Nanobody variants against a Priestia general stress protein 17M-like domain

The target was a general stress protein 17M-like domain-containing protein from Priestia, and the sequence used may represent only one domain of it. The site comprised two helical stretches and the loop between them.

Target sequence: MKIKVAHIKEELQQTLQDLNKEGYEKDIKILVNEDKHSKESVKNLLIDSPYGSQSLLNTVNSILPSKIEQLAKVLAFEQLSSQDVEKYIEDLEEGKYVIIASSSIT

Starting nanobody (VHH) sequence: EVQLVESGGGLVQPGGSLTLSCAASGSISGIDLMAWYRQAPGKKRELVAGIDDDGRTVYADSVKGRFTISRDNAKNSVYLQMNSLRAEDTAVYYCAVILRGSYGRFHWGQGTLVTVSS

Predicted structure:
Amino acid sequence: MKIKVAHIKEELQQTLQDLNKEGYEKDIKILVNEDKHSKESVKNLLIDSPYGSQSLLNTVNSILPSKIEQLAKVLAFEQLSSQDVEKYIEDLEEGKYVIIASSSIT
Amino acid sequence: EVQLVESGGGLVQPGGSLTLSCAASGSISGIDLMAWYRQAPGKKRELVAGIDDDGRTVYADSVKGRFTISRDNAKNSVYLQMNSLRAEDTAVYYCAVILRGSYGRFHWGQGTLVTVSS
């Protein structure tokens, strides 16, 4: 499992490209604060891929715009240290994207 | 103001069992998550087990099959049944909660020491 933080949309696109090259197909979740981003706004960033293909949206299993309290539960259930959960919550409060990738290529 | 009171820690032999208890008291409008974390010297405070307000549970891989978390909502309490204890389970165990309206922040107990040694 890998967790990445993207500050802006270009970093999100690059992160997903890198994870796709590493083989994290269809096991990627994108967590965002619902006060900062909508599901459609995130989807739109993935449709217009810089790859010249439509693959970025296809690499994402789910996009979870939620309240911070619900995102904290999701992060705790990933078995993170408490320090890491609190760090990612701060990132989400600032409007950053938190990307969770699981290994399931096989 | 919320207070968390932990109990049940102590010295136990390998293969033994302990039950940890934690009760939350004070002004509580709801508890989204109740959890146990542990910290061994020189390590990060790491998840042991968690239980949410729907009763869904999570366990660290190292404790799966040996530890059981449970929750009593009427008492605002969480329990950790620890069986088949090993030396590597030695740590300070912390009760933790995420309260509704706390903006995803943890509230922590003082910790209770569990020592597994012959």

All structures and binding effects described here were predicted by computation, not measured. Residues are numbered sequentially along each chain, without an antibody numbering scheme.

On the target, the helical parts of the site ran from Ile68 to Phe77 and from Ser82 to Glu93, with Gln79, Leu80 and Ser81 in the loop. The binder met this surface with both its framework and its complementarity-determining regions (CDRs). Every mutation was in the binder, and each mutant was made from and compared with the best design so far, called the parent.

Mutant 1 carried p.Thr57Ile + p.Ile98Trp + p.Ser102Arg. In the starting design, Thr57 in CDR2 grazed target Phe77, while Ile98 and Ser102 in CDR3 grazed target Ala72 and Glu69, respectively. The mutant was predicted to bind worse and was dropped. It gave no reliable pose. Tryptophan may have been too bulky beside target Ala72, but the three effects could not be separated.

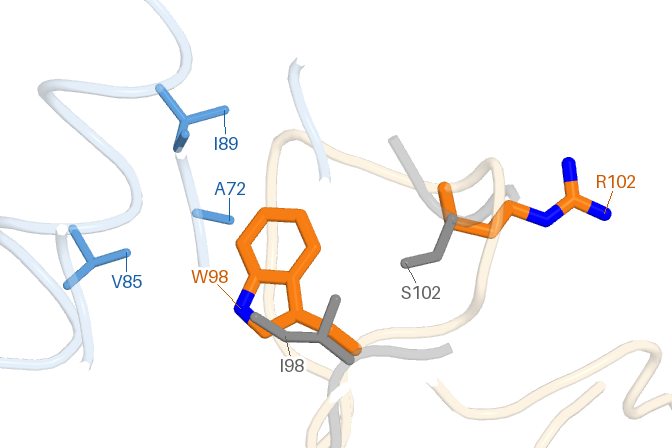
The p.Thr57Ile + p.Ile98Trp + p.Ser102Arg mutant at positions 98 and 102, with old side chains gray, new ones orange and target Ala72, Val85 and Ile89 blue. Only one of the repeated predictions is pictured each time, with dashes for its possible hydrogen bonds; a bond that most other predictions lack is treated as absent in the text.

Mutant 2, p.Val58Trp + p.Tyr59Gln, altered neighbours in CDR2. Val58 had rested against target Phe77, and the backbone of Tyr59 had hydrogen-bonded to target Gln79. Predicted affinity fell, and the parent was retained. The binder could not be placed with confidence. Since a backbone bond needs no particular side chain, crowding by tryptophan was one plausible cause.

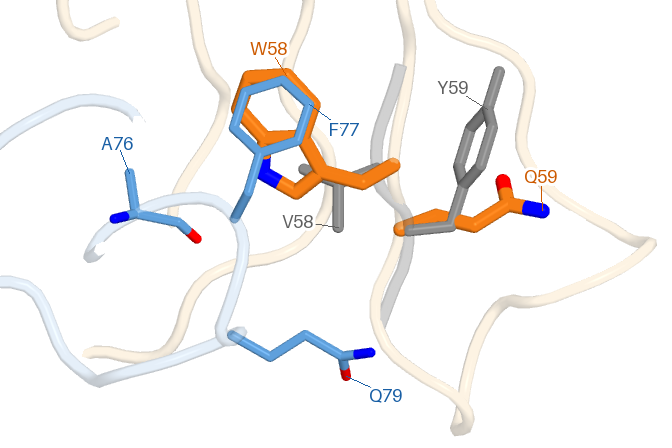
p.Val58Trp + p.Tyr59Gln overlaid on the parent's pose, with target Ala76, Phe77 and Gln79.

In mutant 3, p.Tyr103Asn + p.Phe106Lys replaced two CDR3 aromatics. Tyr103 had lightly contacted target Ile68, Glu69, Ile89 and Glu93, and Phe106 had packed against target Val85 and Glu86. The pair was expected to hurt binding greatly and was discarded. No dependable complex emerged. Lysine might complement a glutamate, but it probably replaced the ring poorly against valine.

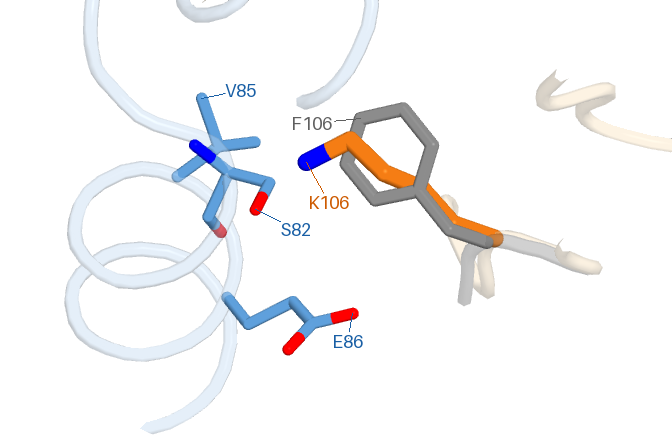
p.Phe106Lys overlaid on the parent's pose, with target Ser82, Val85 and Glu86.

Mutant 4 combined p.Ile98Met + p.Gly104Tyr. Both original residues had skimmed target Ala72, and Gly104 also lay near target Ile68, Glu69 and Ile89. By the model, this mutant was far less likely to bind, and it was set aside. Its pose was unresolved. Glycine has no side chain, so its position may have offered no room for a ring.

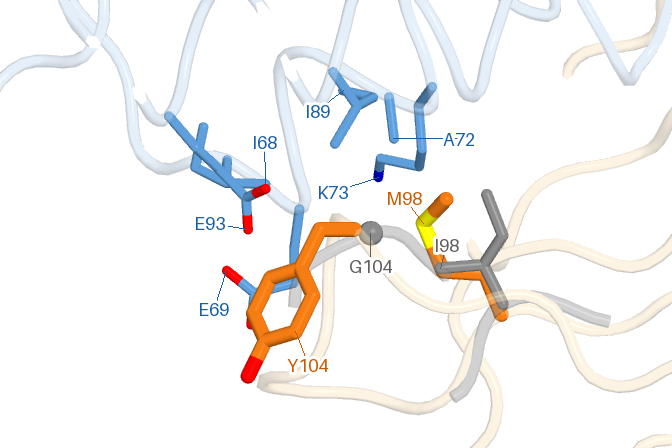
p.Ile98Met + p.Gly104Tyr overlaid on the parent's pose, with target Ile68, Glu69, Ala72, Lys73, Ile89 and Glu93.

Mutant 5 was p.Val58Tyr + p.Tyr103Arg, changing the valine on target Phe77 and the tyrosine loosely adjoining target Ile68, Glu69, Ile89 and Glu93. It was predicted to bind worse and was not kept. No trustworthy pose was obtained. Arginine should suit the nearby glutamates, so the larger residue at 58 was a reasonable, though unproven, suspect.

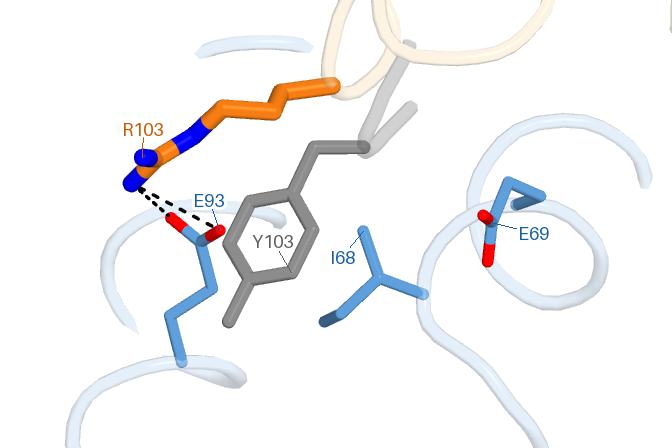
p.Tyr103Arg with target Ile68, Glu69 and Glu93.

Mutant 6 carried only p.Ile98Leu, at a marginal contact with target Ala72. Predicted affinity was about unchanged, and the parent stayed. Leu98 settled against that alanine, but binder Asp61 lost its backbone hydrogen bond to target Gln79, and binder Phe106 lost its packing against target Glu86. The gain and losses may have cancelled.

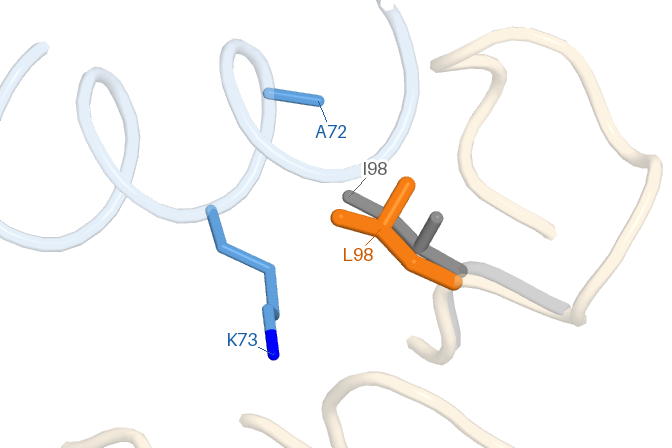
p.Ile98Leu with target Ala72 and Lys73.

Mutant 7 introduced p.Arg56Phe + p.Phe106Glu. Arg56 in CDR2 had lain against target Phe77, and Phe106 against target Val85 and Glu86. Predicted affinity fell steeply, and neither mutation was retained. There was no reliable structure, but a carboxylate at 106 could both forfeit nonpolar packing and repel target Glu86.

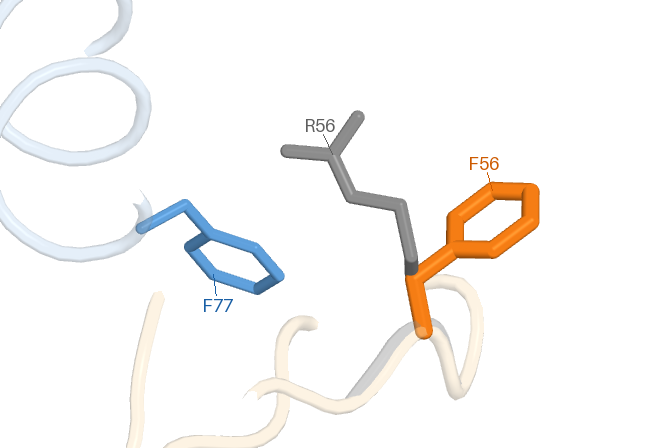
p.Arg56Phe overlaid on the parent's pose, with target Phe77.

Mutant 8, p.Tyr59Phe + p.Gly104Asn, changed the tyrosine whose backbone bonded to target Gln79 and the glycine bordering target Ile68, Glu69, Ala72 and Ile89. It was predicted to bind much worse and was dropped. Its placement was uncertain. Removing a hydroxyl is a modest change, which pointed tentatively to the loss of glycine.

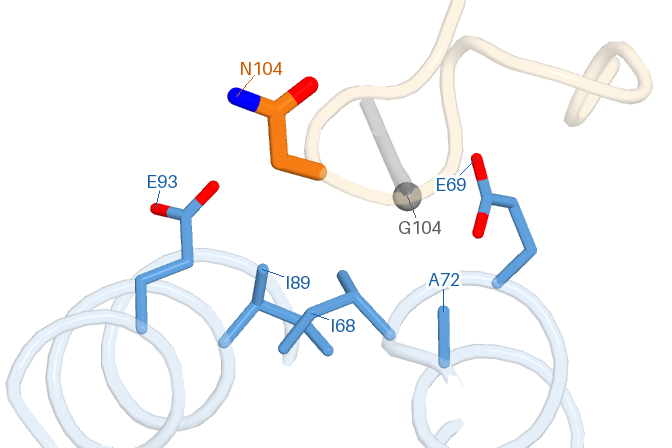
p.Gly104Asn overlaid on the parent's pose, with target Ile68, Glu69, Ala72, Ile89 and Glu93.

In mutant 9, p.Thr57Phe replaced a threonine at the fringe of target Phe77. It was expected neither to help nor to hurt, and was not adopted. The new ring made equally faint contact, suggesting that this side chain contributed little to the interface.

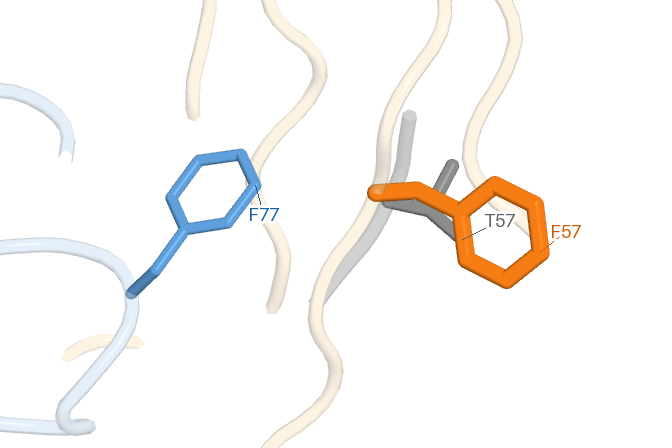
p.Thr57Phe with target Phe77.

Mutant 10 carried p.Val58Met + p.Ile98Val + p.Phe106His. Val58 had packed against target Phe77, Ile98 had brushed target Ala72, and Phe106 had covered target Val85 and Glu86. The model rated it far less likely to bind, so the parent remained. No pose was dependable. Several nonpolar contacts may have suffered together, with histidine a more polar substitute for phenylalanine.

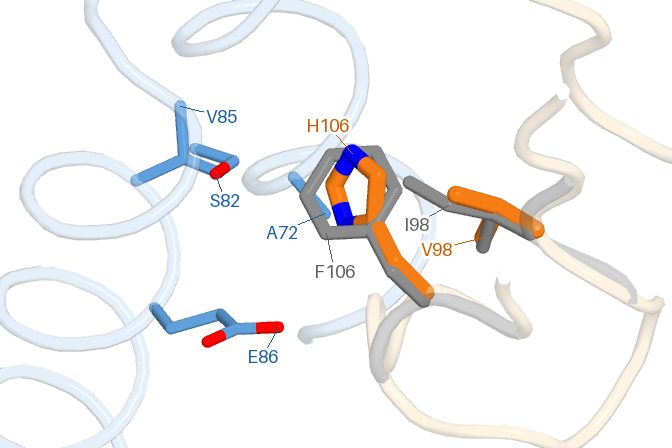
p.Ile98Val + p.Phe106His overlaid on the parent's pose, with target Ala72, Ser82, Val85 and Glu86.

Mutant 11 was p.Asp52Arg + p.Ile98Met. Asp52 in CDR2 had sat against target Phe77, and Ile98 had just reached target Ala72. Predicted affinity fell sharply, and the pair was discarded. The complex was not confidently modelled. Arginine at 52 could have been repelled by nearby target Lys73, although methionine at 98, shared with mutant 4, could also have been responsible.

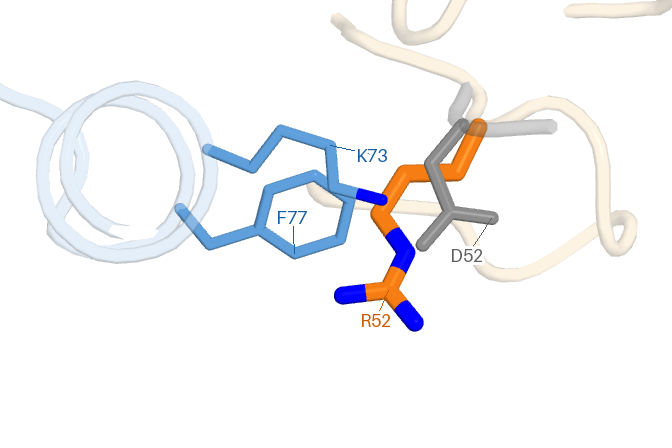
p.Asp52Arg overlaid on the parent's pose, with target Lys73 and Phe77.

Mutant 12 combined p.Asp32Asn + p.Tyr103Arg. Asp32 in CDR1 had grazed target Glu69 and Lys73, and Tyr103 had grazed target Ile68, Glu69, Ile89 and Glu93. It was predicted to bind better and became the parent. Arg103 formed a salt bridge with target Glu93, Asn32 lightly contacted target Glu69, Gln70 and Lys73, and binder Phe106 gained packing against target Ser82. Both mutations made the binder more positive near target glutamates, a likely benefit. Arg103 had also been present in mutant 5, so the accompanying mutation evidently mattered.

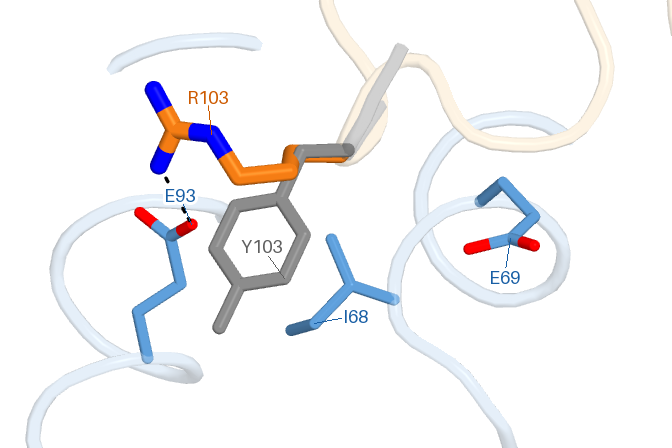
p.Tyr103Arg with target Ile68, Glu69 and Glu93.

Mutant 13 added p.Tyr59Asn + p.Phe106Arg to this parent, in which the Tyr59 backbone bonded to target Gln79 and Phe106 lay across target Ser82, Val85 and Glu86. The pair was expected to hurt binding severely and was not kept. No credible pose resulted. As in mutants 3, 7 and 10, a more polar residue at 106 may have disrupted packing.

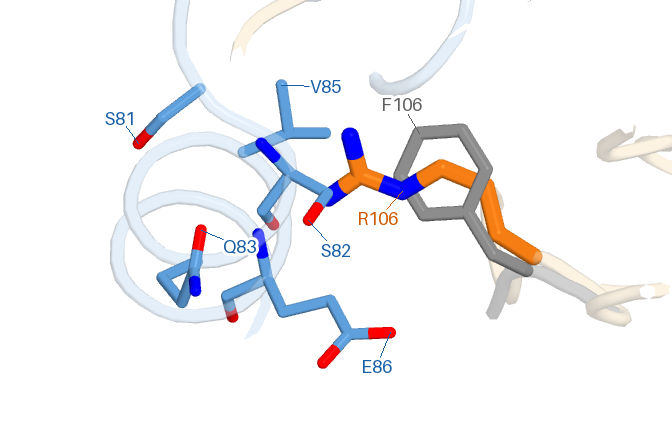
p.Phe106Arg overlaid on the parent's pose, with target Ser81, Ser82, Gln83, Val85 and Glu86.

Mutant 14 carried p.Asp53Glu + p.Thr57Leu + p.Ile98Leu. Asp53 in CDR2 had formed a salt bridge with target Lys73, Thr57 had skimmed target Phe77, and Ile98 by now packed against target Ala72. Predicted affinity rose, and all three were carried forward. Glu53 kept the bridge, Leu57 stayed peripheral, and Leu98 packed against both target Ala72 and Lys73, although binder Phe106 lost its packing against target Glu86. Leucine's shape or glutamate's longer reach may have improved the fit. Neither could be credited alone, and p.Ile98Leu by itself had been neutral in the earlier parent.

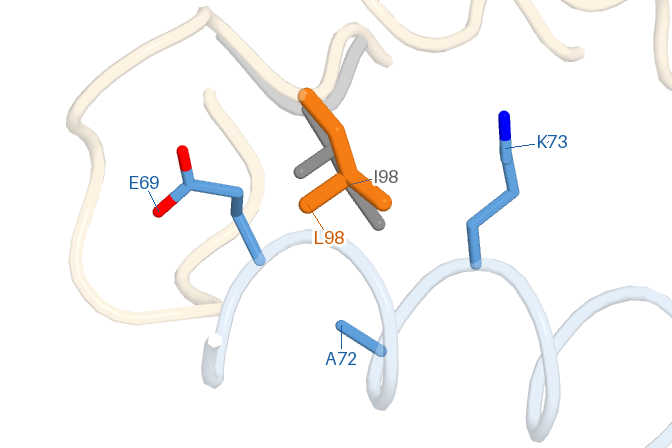
p.Ile98Leu with target Glu69, Ala72 and Lys73.

Mutant 15 was p.Leu33Pro + p.Glu53Lys + p.Arg100Tyr. Leu33 in CDR1 had rested on target Phe77, Glu53 had paired with target Lys73, and Arg100 in CDR3 had brushed target Glu69. It was predicted to bind far worse and was dropped. Its pose could not be trusted. Charge reversal at 53 probably turned attraction into repulsion, and proline may also have distorted the backbone.

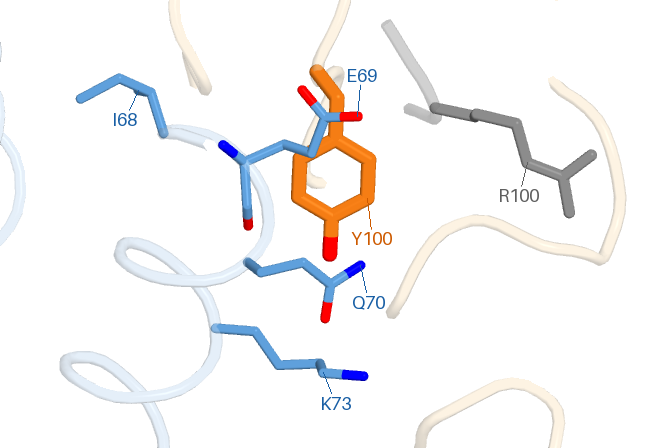
p.Arg100Tyr overlaid on the parent's pose, with target Ile68, Glu69, Gln70 and Lys73.

In mutant 16, p.Arg100Lys changed the arginine at the edge of target Glu69. Predicted binding stayed about the same, and the parent was retained. Lys100 made no persistent target contact, and binder Arg105 lost a salt bridge to target Glu93. Keeping the positive charge may have sufficed, though the contacts did not explain why the lost bridge cost so little.

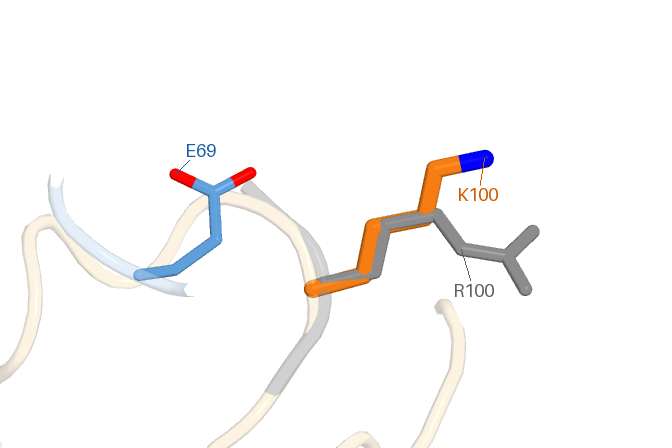
p.Arg100Lys with target Glu69.

Mutant 17 carried p.Gly104Tyr alone, at the glycine lying close to target Ile68, Glu69, Ala72 and Ile89. Predicted affinity fell greatly, and glycine was kept. Tyr104 found no stable contact, and binder Glu53 lost its salt bridge to target Lys73. Together with mutants 4 and 8, this suggested that a larger residue here shifted the binder or prevented a loop conformation open to glycine.

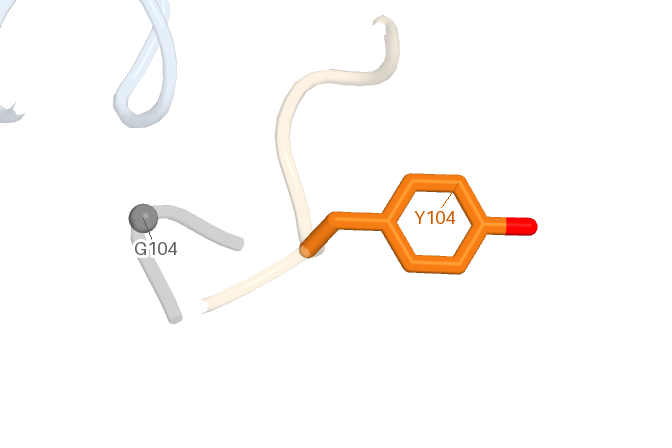
p.Gly104Tyr, with the parent overlaid on the mutant's pose and no target residue near enough to draw.

Mutant 18, p.Leu99Lys, replaced a CDR3 leucine in slight contact with target Glu69. By the model it was more likely to bind, and it became the parent. Lys99 itself still only grazed that glutamate. Elsewhere, binder Asn32 gained a hydrogen bond to the backbone of target Glu69, and binder Phe106 gained packing and a backbone hydrogen bond with target Glu86. Added positive charge near an acidic surface may have seated the binder better, although no direct salt bridge from the lysine accounted for it.

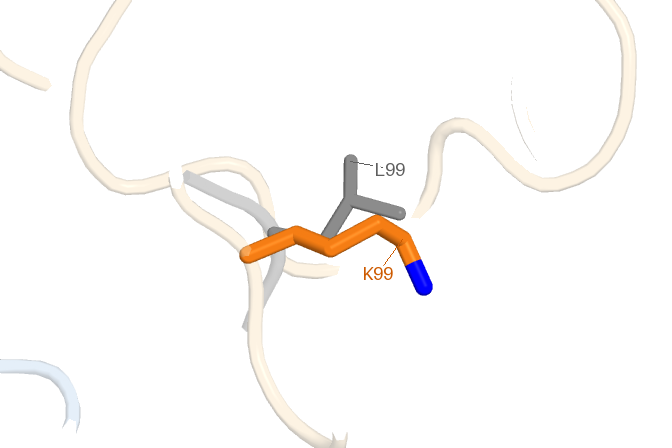
p.Leu99Lys, with no target residue near enough to draw.

Mutant 18 was the best design overall, differing from the start by p.Asp32Asn + p.Asp53Glu + p.Thr57Leu + p.Ile98Leu + p.Leu99Lys + p.Tyr103Arg. It was predicted to bind far better than the start, and its interface was modelled with moderate confidence.

Final sequence: EVQLVESGGGLVQPGGSLTLSCAASGSISGINLMAWYRQAPGKKRELVAGIDEDGRLVYADSVKGRFTISRDNAKNSVYLQMNSLRAEDTAVYYCAVLKRGSRGRFHWGQGTLVTVSS

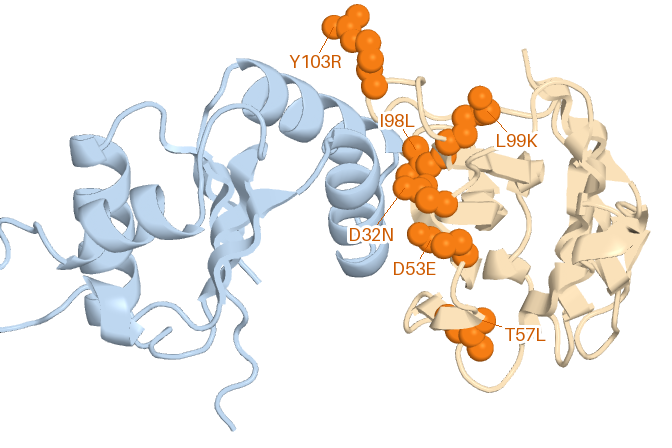
The whole final complex, with the target pale blue, the binder pale orange and side chains differing from the start as orange spheres.

The predictions favored a binder that matched the target's charges locally. Binder Arg103 and Arg105 formed salt bridges with target Glu93, while positive Lys99 and neutral Asn32 of the binder faced target Glu69. Target Lys73 called for acidic partners, supplied by binder Asp52 and Glu53, the latter also hydrogen-bonding to target Gln70.

For packing, the favored binder had phenylalanine at 106 across target Ser82, Val85 and Glu86, leucine at 98 against target Ala72, and a compact valine at 58 joining binder Asp52 and Arg56 around target Phe77. Position 57 tolerated different side chains. Framework contacts, untested by mutation, completed the interface: binder Tyr37, Arg45 and Trp108 met target Ser82, binder Lys44 paired with target Asp84, and binder Leu47 and Asp61 joined the backbone of CDR2 Tyr59 at target Gln79.

The predictions favored keeping glycine at binder position 104, where tyrosine alone caused a large fall in predicted affinity. They also argued against charged or polar residues at 106, larger residues at 58, tryptophan or methionine at 98, and positive charge at 52 or 53, although these cautions rested on mutants with more than one mutation.